Interviewer: The target is the small subunit of acetolactate synthase from Victivallales. Its binding site is the edge of a β-sheet and the helix beside it.

The target sequence is: METPEKHTISVLVENKFGVLARVAGLFSGRGYNISSLTVHETEDPRFSKMTIVTTGDSAILEQIDKQLRKLVDVITVENLTGSHFVEREMALIKLRTDSPEKQTQLIQLIEIFDGTIVSVSKGEIGVEIAGRSDRLDNFIEMVRDFGIVEMARSGRVAINRCKKI

The starting minibinder is: HRPKLSEEQALARFVAAVRRFEREHRAYSVAFSFYFDEYDGLAYVYFKASRGRPGTFTLSAEGVREHR

Structure prediction before any mutation:
Amino acid sequence: METPEKHTISVLVENKFGVLARVAGLFSGRGYNISSLTVHETEDPRFSKMTIVTTGDSAILEQIDKQLRKLVDVITVENLTGSHFVEREMALIKLRTDSPEKQTQLIQLIEIFDGTIVSVSKGEIGVEIAGRSDRLDNFIEMVRDFGIVEMARSGRVAINRCKKI
Amino acid sequence: HRPKLSEEQALARFVAAVRRFEREHRAYSVAFSFYFDEYDGLAYVYFKASRGRPGTFTLSAEGVREHR
Repeated sequence: METPEKHTISVLVENKFGVLARVAGLFSGRGYNISSLTVHETEDPRFSKMTIVTTGDSAILEQIDKQLRKLVDVITVENLTGSHFVEREMALIKLRTDSPEKQTQLIQLIEIFDGTIVSVSKGEIGVEIAGRSDRLDNFIEMVRDFGIVEMARSGRVAINRCKKI
Repeated sequence: HRPKLSEEQALARFVAAVRRFEREHRAYSVAFSFYFDEYDGLAYVYFKASRGRPGTFTLSAEGVREHR
């Protein structure tokens, strides 16, 4: 399965009022694409780390890097795509199961994708799935016709791979 | 049949929602996630501020839907 080229950018920022809005607004105001954006405090609550997934060529990525570094609250910017990195996403998905046949098919798909059933009620199954972004995309595509009642998808989190010995 | 958000529109709405939420709660953000699904034209948002209950939202052309 082919996907457009995506780039994963890690941004360390000061955890101040309005910082997230300023970073995201930079992309919105300049027409840069964002497929996902995640942010969480680091172990030091004065700082937060953002993972931004965007699509573009090297020239656009260079501009994104330069513009991000101009923001006073931005401490570091790192393009992880050009390195050895690890990325993961997680999603919680509530799916319609309006027949026993659909329920059986869904359970089989969930097992194939190493998902976990986290909730069951009449006509619905709640699923947790985590992994690489493309794996989540494939699962969601395969189950979309059953009916997605509700979904929460985290977006990508990423780090550089551990240093080899 | 329904109109779909573009990624640009979804991001702009996300930014506005973040600003409003932080202002209303007098809090900084602890965690956010934003994911735009171009297939259905929806953005899936998770938000947790330094205070209060975390929230999950879906942004669509019709507006913001908060999930419990």

How do they fit together?

Designer: The binder's first strand pairs with the target's edge strand, while its first helix lies against the target helix. All structures and binding effects here are computed, with no experimental test behind them.

Interviewer: What does Ala12→Ser do in the binder's helix?

Designer: It ranks about level with the start, which remains the baseline. Either small side chain only grazes target Ser28, so the added hydroxyl seems to matter little.

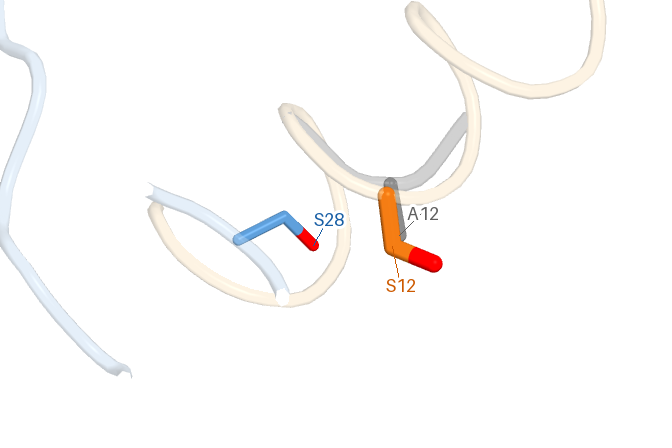
Ala12→Ser beside target Ser28, with the old side chain gray, the new one orange and target residues blue. Here and below, any dashes link polar atoms that lie close in one sampled model; only those that persist from model to model count as bonds in the text.

Interviewer: And Glu22→Phe + Ala31→Lys + Phe32→Val?

Designer: That variant ranks worse. In the baseline, Glu22 meets target Phe17 and Gly18, Ala31 rests on target His40, and Phe32 contacts target Leu20 and Val39. The variant cannot be placed reliably, so its contacts are unknown, and no single mutation can be blamed.

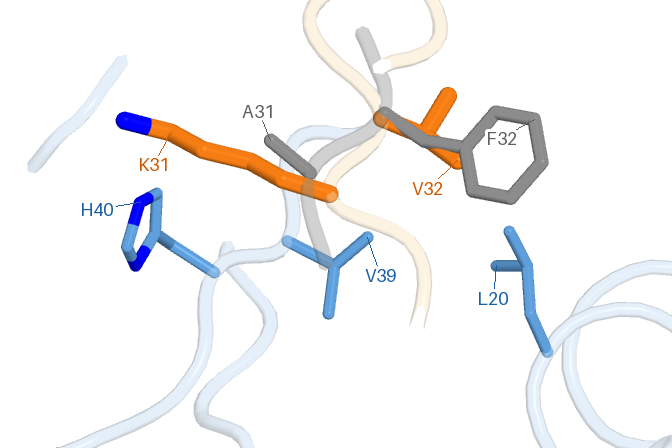
Phe32→Val and Ala31→Lys overlaid on the baseline pose, with target Leu20, Val39 and His40.

Interviewer: What about Phe34→His, in the pairing strand?

Designer: It is predicted to bind more weakly. Phe34 lies against target Ile34 and pairs its backbone with target Leu37. The histidine variant's position is uncertain, but a more polar ring plausibly suits that greasy spot less well.

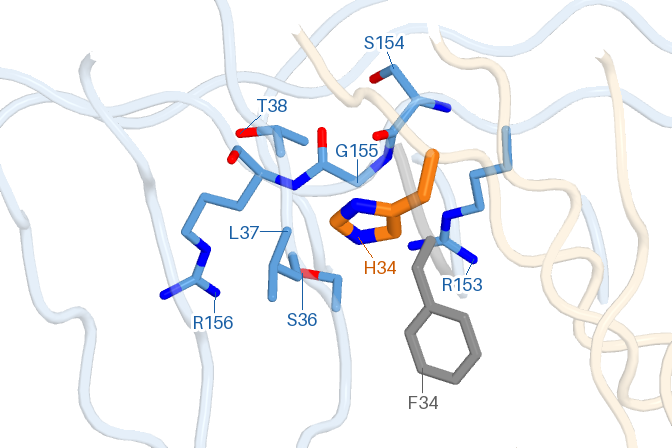
Phe34→His overlaid on the baseline pose, near target Ser36, Leu37, Thr38 and Arg153.

Interviewer: How does Glu7→Asp fare?

Designer: It scores about the same. Glu7, in the helix, hydrogen-bonds to the backbone of target Ile34 and Ser35, whereas the shorter aspartate bonds to target Asn33. Extra packing appears elsewhere without evident benefit, and glutamate stays.

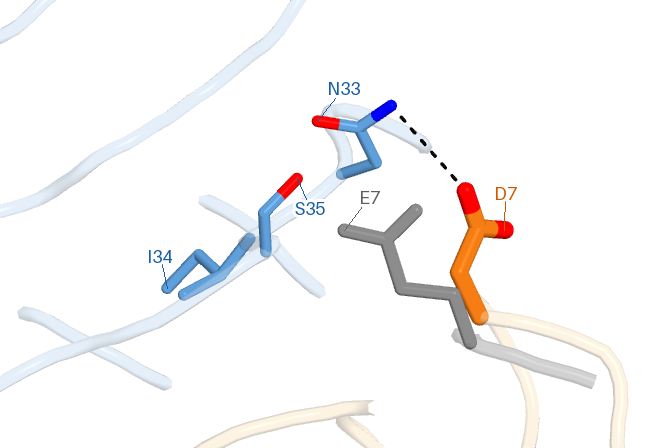
Glu7→Asp with target Asn33, Ile34 and Ser35.

Interviewer: And Phe32→Ala, in the pairing strand?

Designer: It ranks far better and becomes the baseline. Alanine keeps the backbone pairing with target Val39 but gives up the ring's contacts with target Leu20 and Val39. Lost packing alone doesn't explain a gain; perhaps the ring crowds the interface, and removing it lets the binder settle.

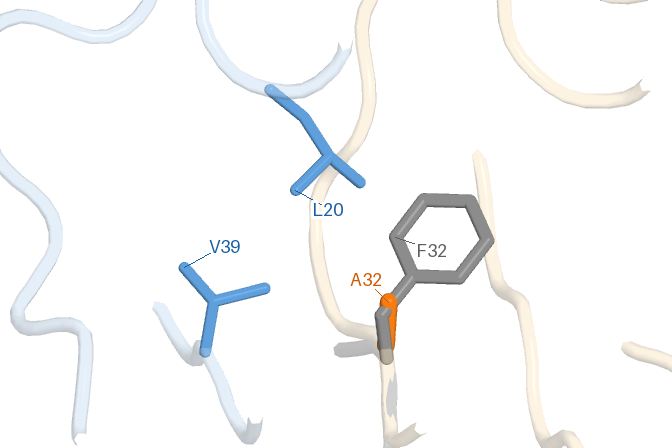
Phe32→Ala with target Leu20 and Val39.

Interviewer: What happens with Val18→Phe, in the helix?

Designer: It scores far below the baseline. Valine sits against target Leu20. Phenylalanine also reaches target Ala21, but binder Ser29 loses its contact with that leucine. The space between the helices seems too tight for a ring.

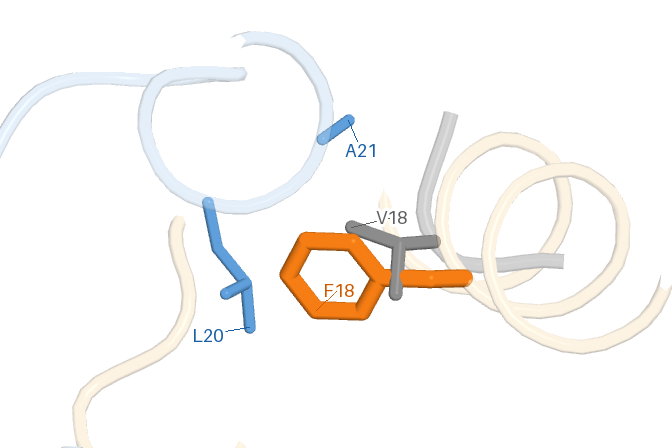
Val18→Phe with target Leu20 and Ala21.

Interviewer: And Glu8→Gln?

Designer: Predicted binding is essentially unchanged, so the baseline stands. Glutamate has no stable partner, while glutamine touches target Gly31 and hydrogen-bonds to the backbone of target Tyr32. A new contact need not improve a design.

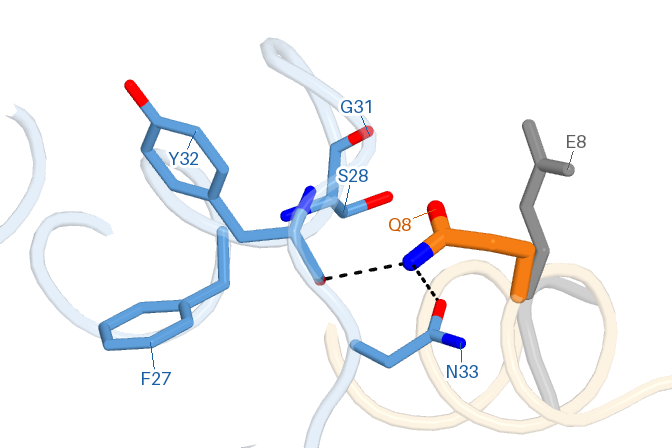
Glu8→Gln near target Gly31, Tyr32 and Asn33.

Interviewer: What about Glu7→Asp + Phe14→Met + Glu22→Asp, all in the helix?

Designer: This is expected to be a weaker binder. The shortened acids lose their hydrogen bonds to the target backbone, and Met14, like Phe14, only skims the target. Binder Asp37 also loses its salt bridge to target Arg144. Glu7→Asp alone is neutral in the starting design, which hints at the other mutations or the combination.

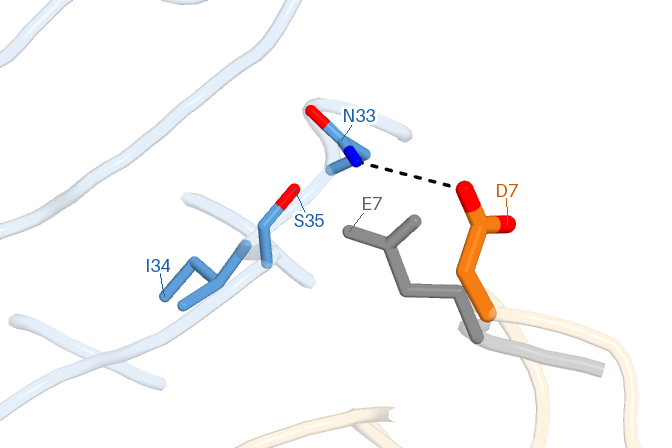
Glu7→Asp with target Asn33, Ile34 and Ser35.

Interviewer: And Glu8→Gln + Ser29→Ile + Asp40→Glu?

Designer: The variant is predicted to bind more tightly, and all three carry forward. Gln8 bonds to the backbone of target Gly31 and Tyr32. In the binder's loops, Ile29 offers target Leu20 a greasier partner than serine, and the longer Glu40 forms a salt bridge with target Arg144 as Asp37 lets go. Gln8 alone is neutral, so the loop mutations may matter more, though neither is isolated.

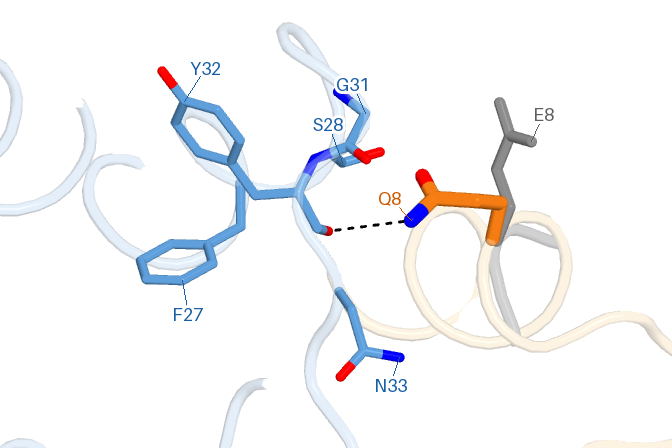
Glu8→Gln near target Gly31, Tyr32 and Asn33.

Interviewer: What does Glu22→Asp do by itself?

Designer: It ranks about the same and isn't kept. Aspartate still lies against target Phe17 but loses the hydrogen bond to the backbone of target Gly18, which therefore looks dispensable.

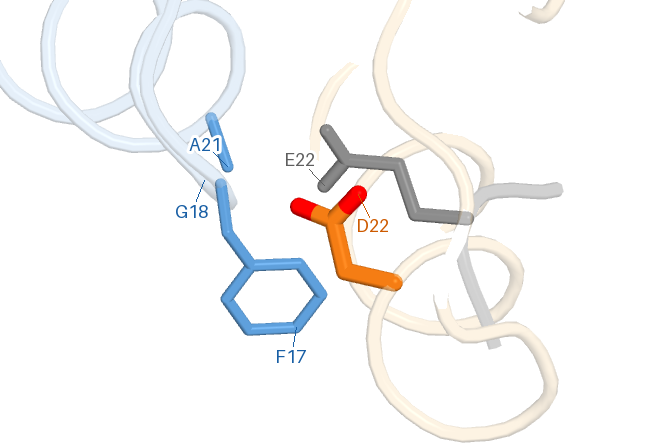
Glu22→Asp with target Phe17, Gly18 and Ala21.

Interviewer: How about Arg19→Ile + Phe34→Asp + Arg65→Met?

Designer: That ranks far worse. Before and after, position 19 only brushes target Ala21 and position 65 has no lasting contact. Asp34 keeps the strand pairing but loses the packing against target Ile34, and binder Glu40 loses its salt bridge. A charge in a hydrophobic spot is the likely culprit, consistent with Phe34→His, though the other mutations may contribute.

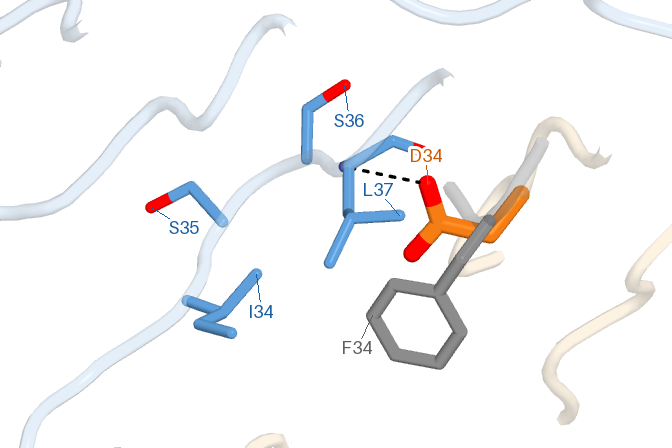
Phe34→Asp with target Ile34, Ser35, Ser36 and Leu37.

Interviewer: And Glu7→Ala?

Designer: It scores level with the baseline, which stays. Alanine hardly reaches target Asn33 and gives up both packing and hydrogen bonding with target Ile34. Those glutamate contacts apparently add little.

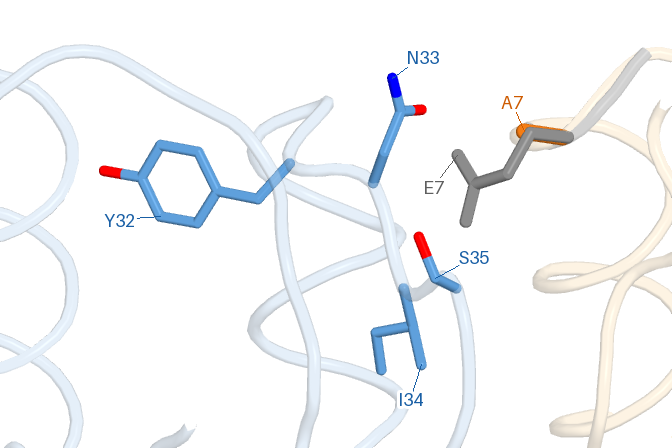
Glu7→Ala with target Tyr32, Asn33, Ile34 and Ser35.

Interviewer: What about Ala31→Asp, in the pairing strand?

Designer: Predicted binding is weaker. Alanine rests against target His40, whereas aspartate only grazes target Val39, His40 and Glu41. Binder Tyr28 also loses its hydrogen bond to that glutamate. Repulsion between the neighboring acids is a plausible cause.

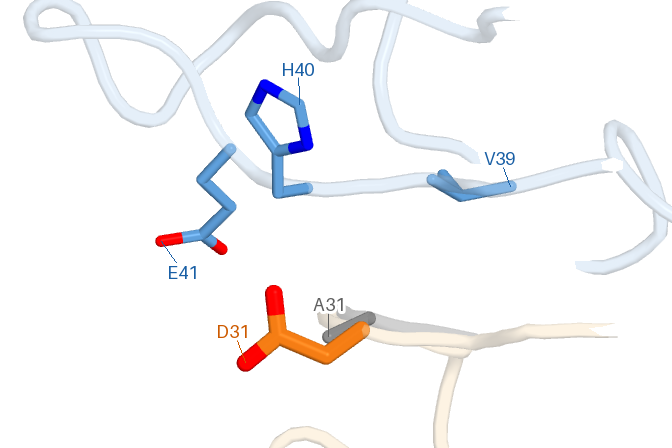
Ala31→Asp with target Val39, His40 and Glu41.

Interviewer: And Phe47→Leu, in the second strand?

Designer: It scores above the baseline and replaces it. Neither side chain makes a consistent target contact, and binder Tyr28 loses its bond to target Glu41, so the contacts don't explain the gain. Packing within the binder may be involved.

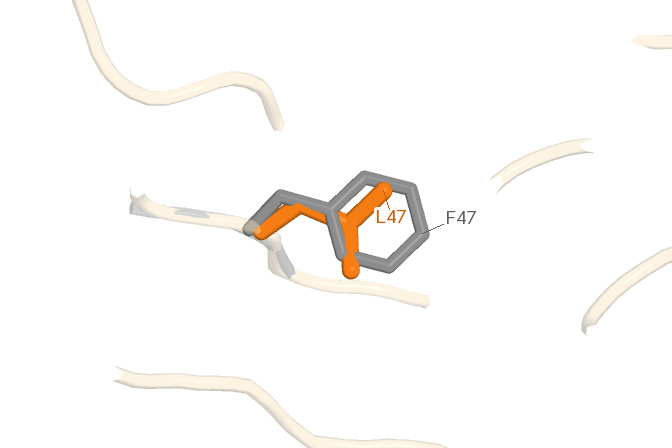
Phe47→Leu, with no target residue close enough to draw.

Interviewer: How does Leu11→Val fare in the helix?

Designer: It ranks about the same, and leucine stays. Valine keeps the contacts with target Ser28 and Ile34 but no longer reaches target Phe27, while binder Gln8 loses its hold on the target loop. A smaller hydrophobic residue seems sufficient.

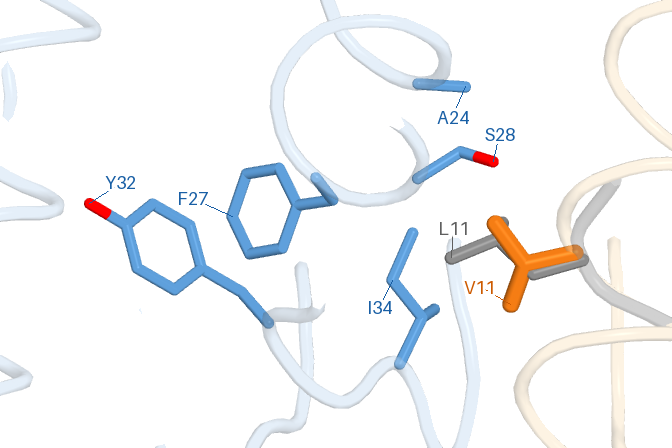
Leu11→Val near target Phe27, Ser28 and Ile34.

Interviewer: And Glu7→Ala + Ala27→Ser + Phe36→Tyr?

Designer: The variant is expected to bind about as well, and isn't carried forward. Ala7 again sheds the glutamate's hydrogen bonds, and loop position 27 just brushes target Phe17 either way. Position 36 pairs with target Ser35 through its backbone, which tyrosine preserves.

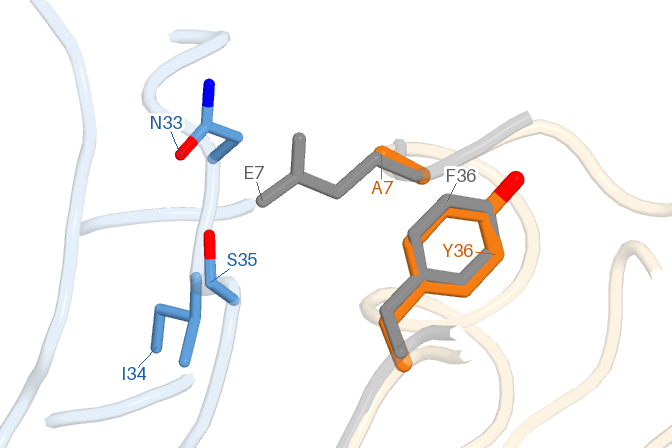
Glu7→Ala and Phe36→Tyr with target Asn33, Ile34 and Ser35.

Interviewer: What does Phe14→Trp do?

Designer: It ranks worse. In this baseline, Phe14 fits against Leu20 and Ala24 on the target helix. Tryptophan keeps both and reaches target Leu37, but binder Phe34 loses contact with target Ser36. The larger ring may disturb the neighboring strand.

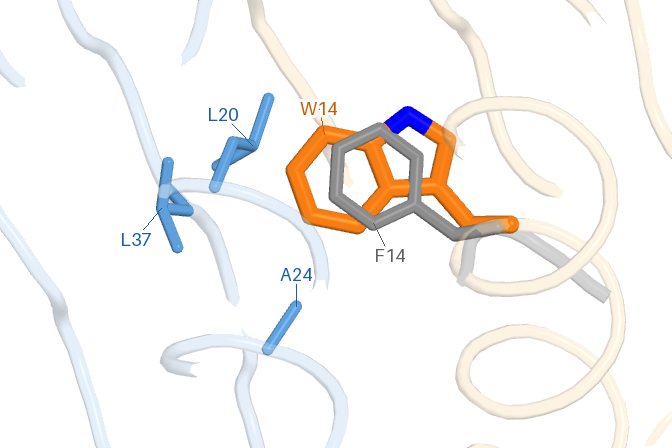
Phe14→Trp with target Leu20, Ala24 and Leu37.

Interviewer: And Leu11→Ile?

Designer: It scores on a par with the baseline, so leucine remains. Like valine, isoleucine holds target Ser28 and Ile34 while losing target Phe27, again suggesting that contact is optional.

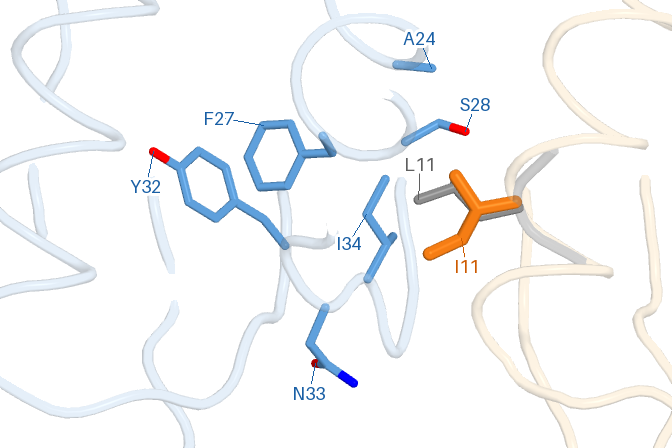
Leu11→Ile near target Phe27, Ser28 and Ile34.

Interviewer: What about Glu7→Tyr?

Designer: It is predicted to bind more weakly. Tyrosine still lies against target Asn33 and Ile34 but loses the hydrogen bonds to the target backbone. Alanine loses those harmlessly, so the ring's bulk is the likelier problem.

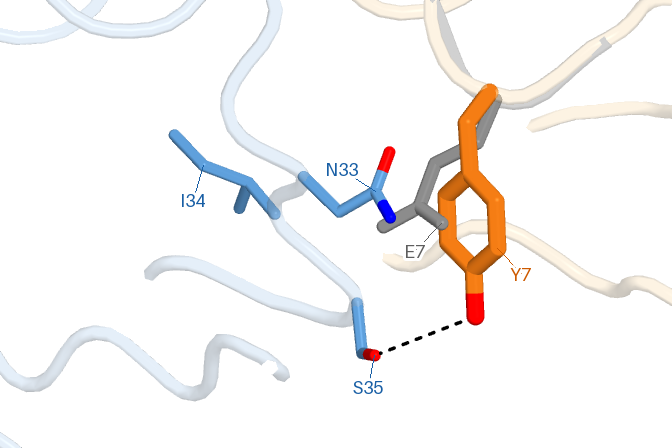
Glu7→Tyr with target Asn33, Ile34 and Ser35.

Interviewer: Which design ranks best overall?

Designer: The one carrying Glu8→Gln + Ser29→Ile + Phe32→Ala + Asp40→Glu + Phe47→Leu. It ranks far better than the start, and its interface is modeled with confidence.

Its sequence is: HRPKLSEQQALARFVAAVRRFEREHRAYIVAASFYFDEYEGLAYVYLKASRGRPGTFTLSAEGVREHR

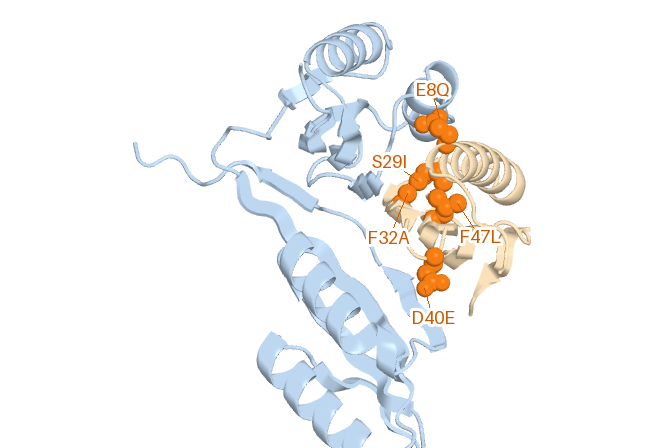
The final complex, with the target pale blue, the binder pale orange and side chains that differ from the start as orange spheres.

Interviewer: So what does this target want from a binder?

Designer: The predictions favor a strand, binder positions 30 to 36, that pairs with the target's sheet edge. It does best with alanine at 31 and 32, the latter giving the clearest gain, and with hydrophobic phenylalanine at 34. On the binder's helix, they favor an aliphatic residue at 11, phenylalanine at 14 and compact valine at 18. Ile29 against target Leu20 and Glu40 against target Arg144 are supported only as a group with Gln8, while Leu47 helps without a steady target contact.

Side-chain hydrogen bonds from binder positions 7 and 22 look optional. The things to avoid are rings at 18 and 32, tyrosine at 7, tryptophan at 14, an acid at 31 and polar residues at 34. Above all, the predictions favor covering target Leu20 without crowding it.